# A nanobody against a DUF1871 family protein

A glutamate on a helix, with an aspartate just before it, puts negative charge in the midst of an otherwise varied binding site. The target is a DUF1871 family protein from Ignavibacteria bacterium, and the binder is a nanobody. Nothing here is measured in a lab: the structures are computed, and each effect is judged from the predicted interface.

Target sequence: MSKYLFNKINEILARWNPLDVPHFIASDEYKSYVNDIVSQGKDFDKIRSELKRILVDQMGLTFSDDIPEHSLDLDNVAKEIFNVL

Starting nanobody: EVQLLESGGGLVQPGGSLRLSCAASGRTEDLYFLGWFRQAPGKGREFVATIDWDDDSTYYGDSVKGRFTISRDNSKNTAYLQMNSLRAEDTAVYYCAALVRIDDDGHSYLTFRYWGQGTQVTVSS

Predicted starting complex, target first:
């Protein structure tokens, strides 16, 4: 994976900052997930599913597709990532 | 590896105080920050506070600024969270977490990799 792509995906994740950590921590906090996300390929549904898995299983955050705010937030991040790939 | 053990949780009335402790063991030379997150019933984890393990700089979540104080005792590898003016919405399991450097695939970055098992704080309304 190119350094450019890695940095672009990380910028999206850090701006999203779902753990709401201080910004200087956010810039590194999500880097460990970049490879997992990119490995899904340019496939919106696979990217979205991987983001959901990371939120719930790795970060311990709550998520429900039945809550429009949750679904819209996840859709927006997945679209940003899809467009960079 | 770093192991984290939280203590000091309990039941307290609104307006009361508690002090949480987080003892770190194992490869504690790897610590960059030690911090606290919390998870209320039916909600996700929320950042509470963190302290720089080198220079003692502190950072707080907006919901706890002015009420909570994080500190540490380097001789005991222990961080403390002093929680004052407690409210019902502070009821949660509180998790200690360690920010460490990870070298992976030619990249070096900091992440909260190690987590304690949590300690319950209950504020009766």
């Amino acid at each position: 994976m190119s350094k450019y792509l890695f940095n672009k995906i990380n910028e999206i994740l850090a701006r999203w900052n779902p753990l709401d950590v201080p910004h200087f921590i956010a810039s590194d906090e999500y880097k460990s997930y970049v490879n997992d996300i990119v490995s899904q390929g340019k496939d919106f549904d696979k990217i979205r599913s991987e983001l959901k898995r990371i939120l719930v299983d790795q970060m311990g955050l709550t998520f429900s597709d039945d809550i429009p705010e949750h679904s819209l937030d996840l859709d927006n991040v997945a679209k940003e990532i899809f467009n960079v790939l | 590896e770093v192991q984290l053990l939280e203590s000091g949780g309990g039941l307290v009335q609104p307006g009361g105080s508690l002090r949480l402790s987080c003892a770190a063991s194992g490869r504690t030379e790897d610590l960059y920050f030690l911090g606290w997150f919390r998870q209320a019933p039916g909600k996700g984890r929320e950042f509470v506070a963190t302290i720089d393990w080198d220079d003692d700089s502190t950072y707080y979540g907006d919901s706890v600024k002015g009420r909570f104080t994080i500190s540490r005792d380097n001789s005991k590898n222990t961080a403390y969270l002093q929680m004052n003016s407690l409210r019902a919405e502070d009821t949660a399991v509180y998790y200690c977490a360690a920010l460490v450097r990870i070298d992976d695939d030619g990249h070096s970055y900091l992440t909260f990799r190690y987590w304690g098992q949590g300690t319950q704080v209950t504020v009766s309304s």

Numbering runs sequentially along each chain and follows no antibody scheme. Residues belong to the nanobody unless marked as the target's. Each variant is built on and compared with the template, meaning the best design so far.

## CDR3 and the aromatic contacts

Problem: Ile102, in CDR3, has no steady contact with the target. Is Ile102Val predicted to be a gain-of-affinity substitution?

Solution: No, predicted affinity is about the same, and the template stays. Valine makes no steady contact either, and probably preserves the loop's shape because it is also hydrophobic and beta-branched.

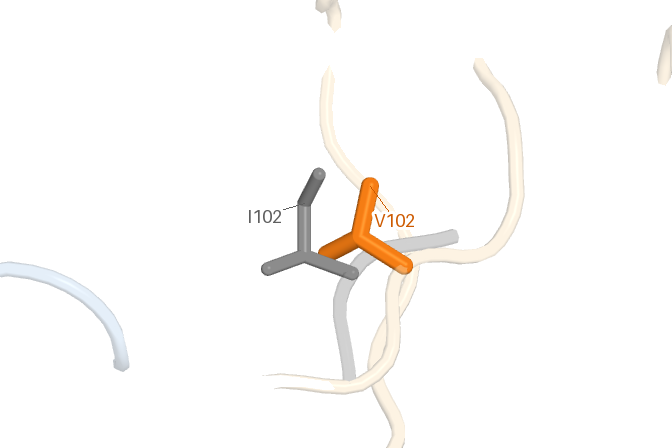
Ile102Val, with no target residue near enough to draw; close-ups show the old side chain in gray, the new in orange and target residues in blue. Throughout, dashed lines are the polar contacts of just the one model drawn; the discussion ignores those that don't recur across predictions.

Problem: Tyr109, in CDR3, lies against target Asp28, Lys31 and Ser32. How does Tyr109Arg affect the modelled favourability of binding?

Solution: It falls sharply, and the edit is dropped. The complex cannot be modelled with confidence. Arginine might pair with target Asp28, but it probably loses the ring's packing and brings positive charge near target Lys31.

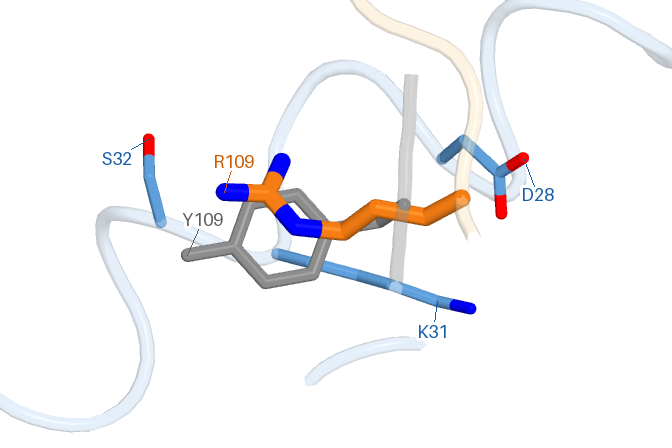
Tyr109Arg beside target Asp28, Lys31 and Ser32.

Problem: Phe33, in CDR1, rests on target Phe24. Is Phe33Leu expected to undermine what the template does well?

Solution: Yes, predicted binding weakens, so phenylalanine stays. Leucine touches target Ile25 instead, and His107 loses target Phe6. An aliphatic side chain seems a poor substitute for ring-to-ring contact.

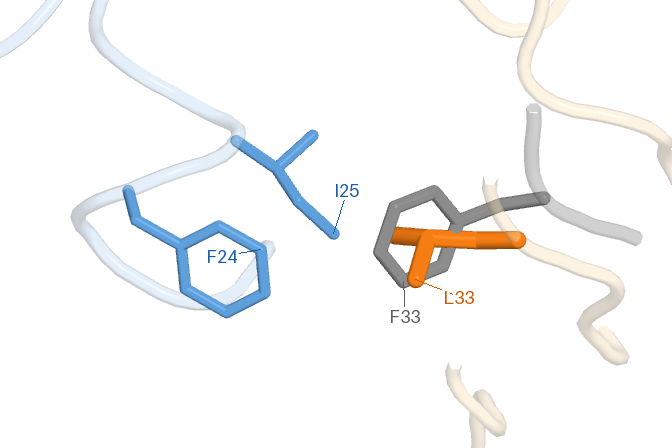
Phe33Leu with target Phe24 and Ile25.

Problem: In CDR3, Thr111 hydrogen-bonds to target Glu29. Phe112 contacts target Ile25 and Glu29, and also forms a backbone hydrogen bond with that glutamate. What is the expected binding outcome of Thr111Asp+Phe112Leu?

Solution: Probably much diminished binding, and neither edit is kept. No reliable pose emerges. Aspartate could repel the glutamate and leucine could leave a gap, but the two effects cannot be separated.

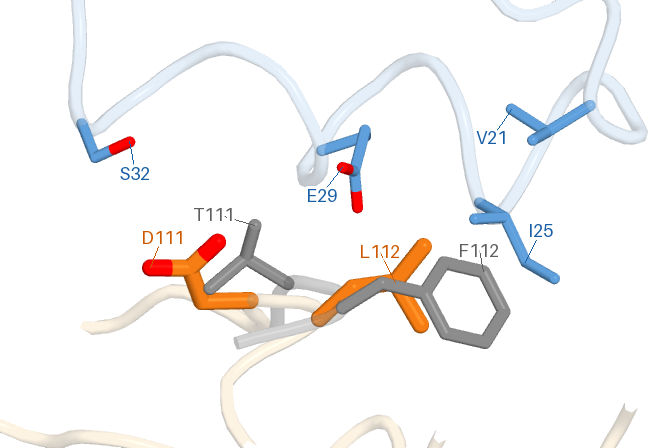
Thr111Asp+Phe112Leu near target Val21, Ile25, Glu29 and Ser32.

Problem: Tyr59, in CDR2, covers target Pro22 and Phe24, while Asp105, in CDR3, grazes target Asn35. Is Tyr59Asn+Asp105Thr predicted to gain affinity?

Solution: No, predicted affinity drops steeply, and the template stands. The binder's placement becomes uncertain. Removing a ring from a hydrophobic patch is a plausible cause, though neither edit is tested alone.

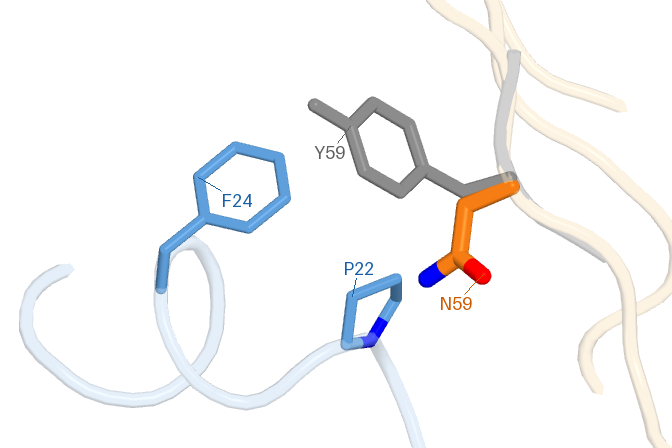
Tyr59Asn laid onto the template's pose, with target Pro22 and Phe24.

Problem: Tyr59 covers target Pro22 and Phe24, and His107, in CDR3, touches target Phe6. How does Tyr59Phe+His107Trp affect the computed favourability of binding?

Solution: It is essentially unaffected, so the template is retained. Phe59 keeps both contacts, suggesting that the hydroxyl is dispensable. Trp107 reaches target Lys3 as well as Phe6, without a net gain for the pair.

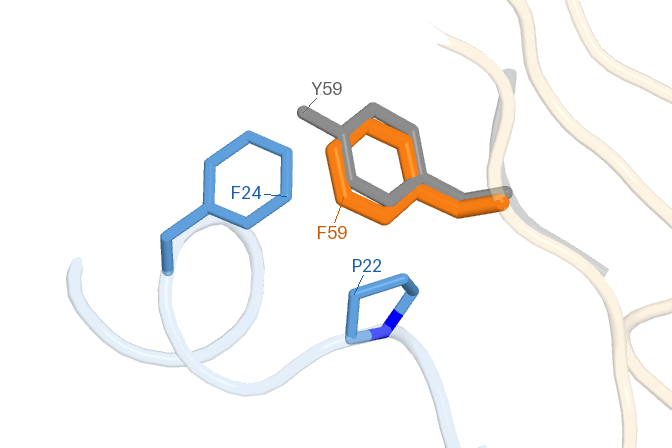
Tyr59Phe with target Pro22 and Phe24.

## Around target Ile25 and Glu29

Problem: Thr50, in CDR2, just brushes target Ile25. Is Thr50Trp predicted to undermine the template's binding?

Solution: Yes, severely, and it is discarded. The model finds no convincing arrangement. A light contact need not mean spare room, and tryptophan probably crowds target Ile25 and the loop before it.

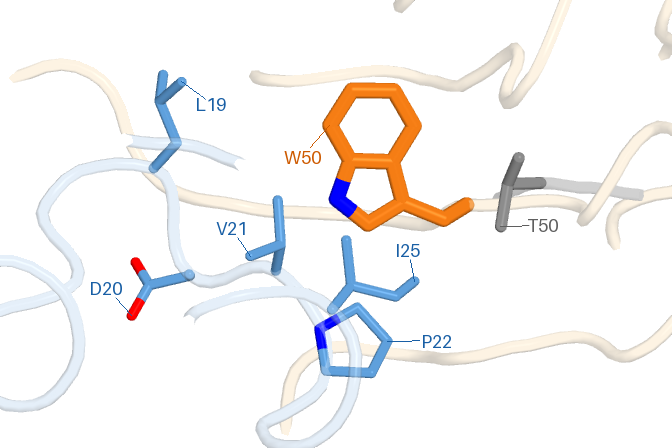
Thr50Trp with target Leu19, Asp20, Val21, Pro22 and Ile25.

Problem: Thr111 hydrogen-bonds to target Glu29. What is the expected binding outcome of Thr111Pro?

Solution: Probably far weaker binding, so threonine stays. The pose is no longer trustworthy. Proline has no hydroxyl or backbone NH to donate a hydrogen bond, and it may also distort the backbone beside Phe112.

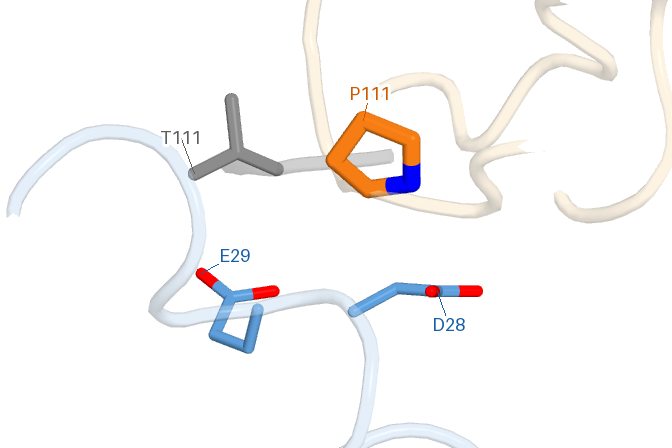
Thr111Pro with target Asp28 and Glu29.

Problem: Phe33 meets target Phe24, and His107 meets target Phe6. Is Phe33Tyr+His107Tyr a predicted gain in affinity?

Solution: No, modelled affinity hardly moves, and the edits are not carried forward. Each tyrosine keeps its predecessor's partner, which suggests that both positions accept a similar ring.

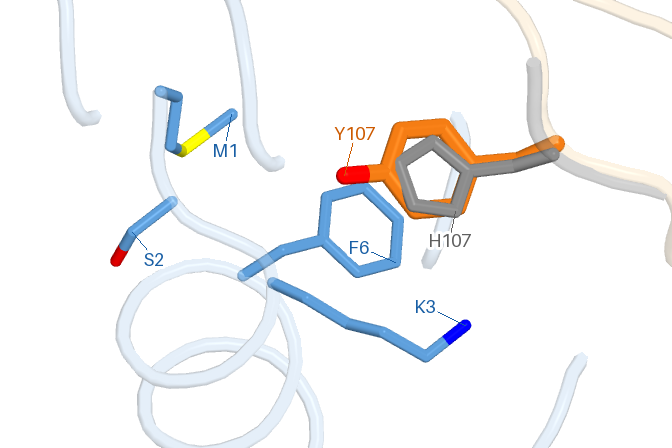
His107Tyr with target Met1, Ser2, Lys3 and Phe6.

Problem: Leu99, in CDR3, leans on target Ile25. How does Leu99Arg affect the predicted favourability of binding?

Solution: It rises greatly, and this variant becomes the template. Arginine keeps the contact with target Ile25 and adds a salt bridge to target Glu29. Its long stem probably stands in for leucine while its tip complements the acid.

The wider interface shifts too. Framework Gln39 gains a hydrogen bond to target Thr62, and framework Arg45 bonds to the backbone of target Met59 and Gly60. His107 leaves target Phe6, while Tyr109 loses its contact with target Asp28 and Leu110 its backbone hydrogen bond to that residue.

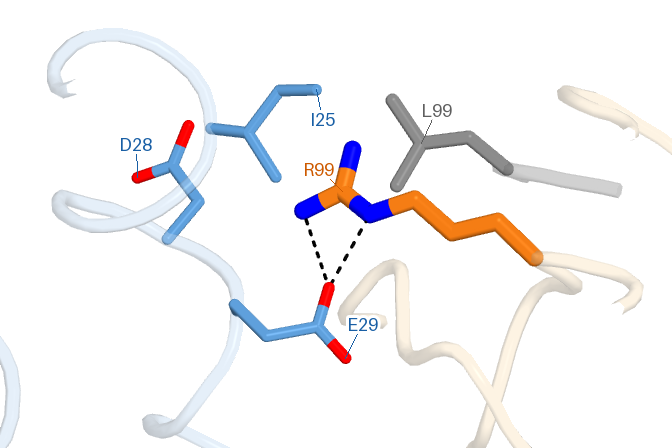
Leu99Arg with target Ile25, Asp28 and Glu29.

## Along target Ser32 and Asn35

Problem: In this template, Ile102 lightly touches target Ser32. Is Ile102Met expected to undermine the template's binding?

Solution: Yes, by a wide margin, so isoleucine stays. Methionine finds no steady partner. Arg45 loses both bonds to the target backbone, Thr111 switches its hydrogen bond from target Ser32 to Glu29, and Leu110 regains its bond to target Asp28. Since valine is tolerated in the starting design, beta-branching may help hold this loop in shape.

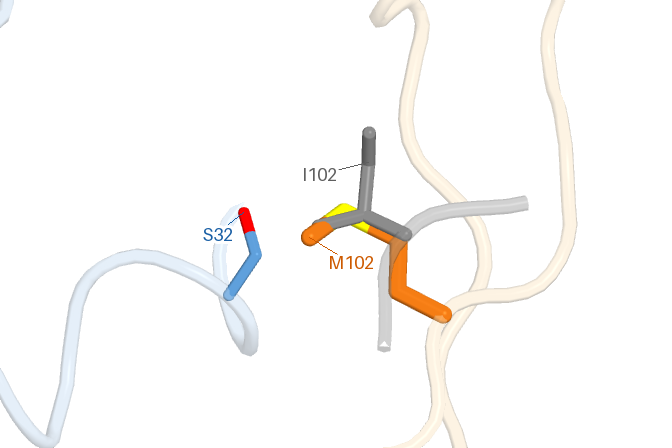
Ile102Met with target Ser32.

Problem: In CDR3, Asp104 hydrogen-bonds to target Asn35, and Leu110 skims target Asp28 and Glu29. What is the expected binding outcome of Asp104Val+Leu110Pro?

Solution: Probably improved binding, and both edits join the template. Val104 settles against target Ser32 and Asn35, Asp105 takes over hydrogen bonding to that asparagine, and Pro110 rests on target Asp28. Arg45 and Trp115 lose bonds to the backbone of target Met59 and Gln58, respectively, and Arg99 stops packing against target Ile25. Closer packing or a stiffer loop could explain the gain, but neither edit can be credited alone.

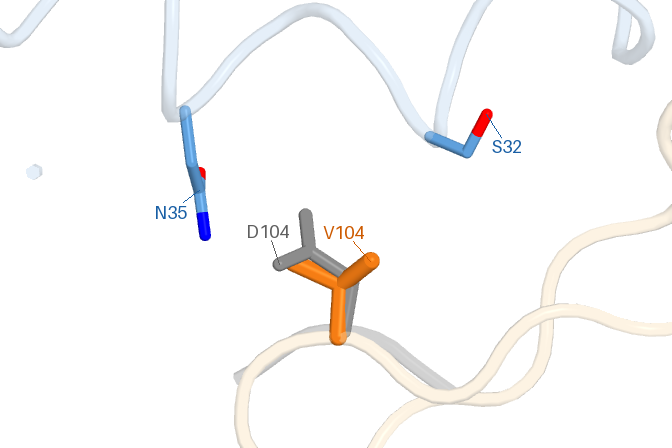
Asp104Val with target Ser32 and Asn35.

Problem: Ile102 now sits against target Ser32. Is Ile102Gln predicted to raise affinity?

Solution: No, predicted affinity is greatly reduced, and the edit is set aside. Glutamine makes no steady contact, Val104 comes away from target Ser32 and Asn35, and Arg99 loses a hydrogen bond to the backbone of target Ile25. Like methionine, glutamine is flexible and lacks a beta branch, which again points to a role in loop shape.

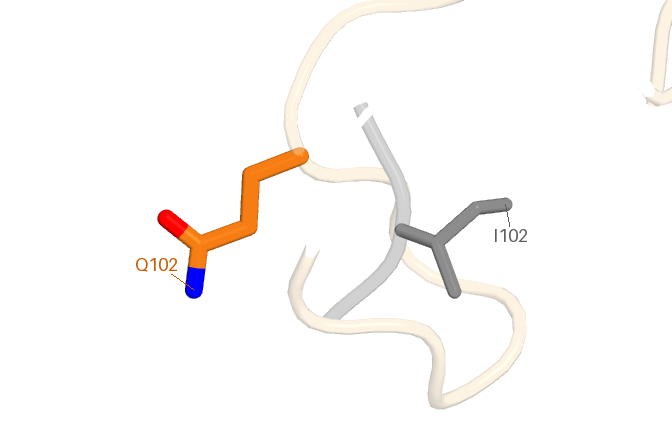
Ile102Gln with the earlier binder laid onto the new pose, and no target residue near enough to draw.

## The acidic pair and its surroundings

Problem: Arg99 now forms salt bridges with target Asp28 and Glu29 and hydrogen-bonds to the backbone of target Ile25. How does Arg99Lys affect the modelled favourability of binding?

Solution: It goes down, so arginine stays. Of those partners, lysine keeps only Glu29, and Pro110 also loses target Asp28. New contacts from Arg113 to target Ser32 and Gln58, and from Trp115 to the latter's backbone, do not compensate. Arginine's broad guanidinium group probably serves several partners better than a single amine can.

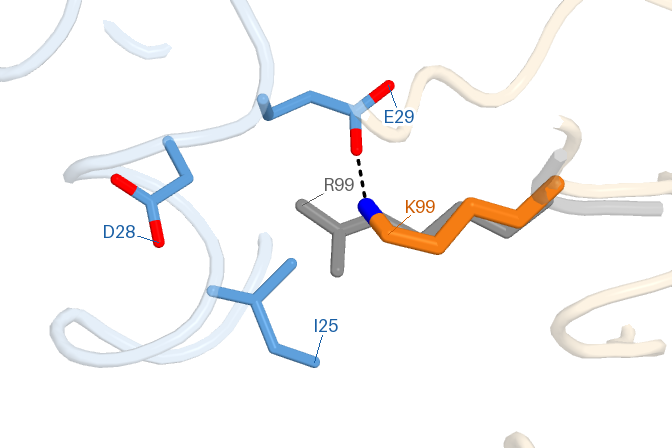
Arg99Lys with target Ile25, Asp28 and Glu29.

Problem: Phe33 lies across target Phe24 and Ile25, and Asp105 hydrogen-bonds to target Asn35. Is Phe33Gly+Asp105Thr expected to undermine what the template does well?

Solution: Yes, computed binding weakens, and the template is kept. Gly33 has no steady contact, Thr105 only grazes target Asn35, and Arg99 loses its salt bridges and hydrogen bond. Val104, Tyr109 and Arg113 pick up target Phe6, Asp28 and Ser32, respectively. The missing ring is a likely contributor, given the leucine result, but the threonine may share the blame.

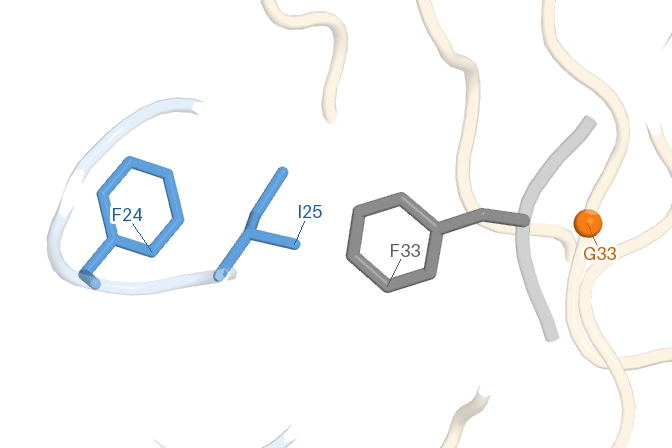
Phe33Gly with target Phe24 and Ile25.

Problem: Asp105 bonds to target Asn35. Phe112 contacts target Leu19 and Glu29, with a backbone hydrogen bond to the latter. What is the expected binding outcome of Asp105Glu+Phe112Tyr?

Solution: Probably much poorer binding, and neither edit is adopted. No dependable complex is predicted. The added hydroxyl may not fit a snug site, or the longer acid may misplace its hydrogen bond; the pair leaves this open.

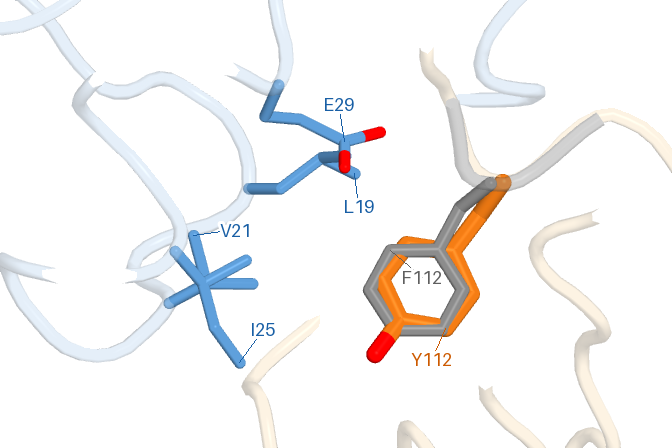
Phe112Tyr laid onto the template's pose, with target Leu19, Val21, Ile25 and Glu29.

Problem: Tyr109 contacts target Phe6, Lys31 and Ser32, and Phe112 sits against target Leu19 and Glu29. Is Tyr109Phe+Phe112His a predicted gain-of-affinity change?

Solution: No, predicted affinity falls heavily, and the template holds. The model cannot place the binder with confidence. A smaller, polar histidine may suit target Leu19 poorly, though the lost tyrosine hydroxyl could also matter.

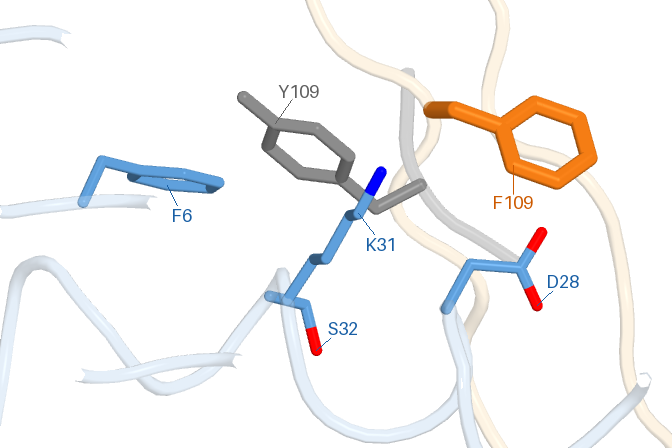
Tyr109Phe laid onto the template's pose, with target Phe6, Asp28, Lys31 and Ser32.

## What this target wants

The best design overall is Leu99Arg+Asp104Val+Leu110Pro. Its interface is modelled confidently, and it is predicted to bind far better than the starting nanobody.

Final nanobody: EVQLLESGGGLVQPGGSLRLSCAASGRTEDLYFLGWFRQAPGKGREFVATIDWDDDSTYYGDSVKGRFTISRDNSKNTAYLQMNSLRAEDTAVYYCAARVRIDVDGHSYPTFRYWGQGTQVTVSS

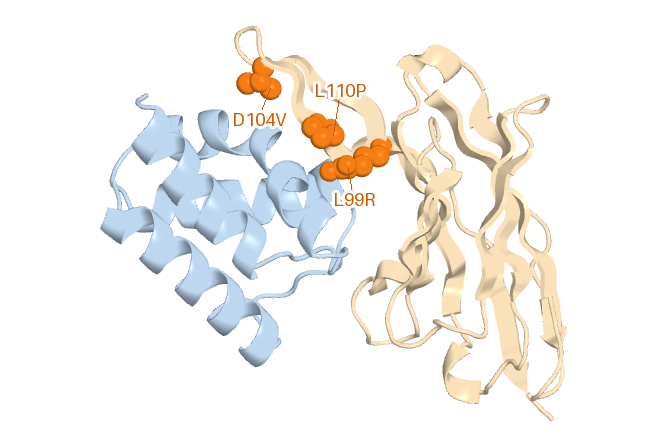
The whole final complex, with the target pale blue, the binder pale orange and the side chains that differ from the start as orange spheres.

The predictions favor arginine at binder position 99, where it engages target Asp28, Glu29 and the Ile25 backbone more fully than lysine does. They favor aromatic rings at 33 and 59 against target Phe24, where phenylalanine and tyrosine both appear acceptable. Along the target's helical face, they favor beta-branched, hydrophobic Ile102, the Val104 and Pro110 pair, and retention of Tyr109, Thr111 and Phe112. The evidence for Phe112 comes only from paired edits. Position 107 tolerates different rings in the starting design.

The framework contributes too, although these positions are not varied. Phe37, Phe47 and Trp115 cover target Leu19, Val21, Pro22 and Met59, while Gln39 and Arg45 hold the target loop from Gly60 to Thr62.

The predictions argue against a bulky tryptophan at 50, long flexible side chains at 102, arginine at 109, proline at 111 and giving up the rings that meet target Phe24.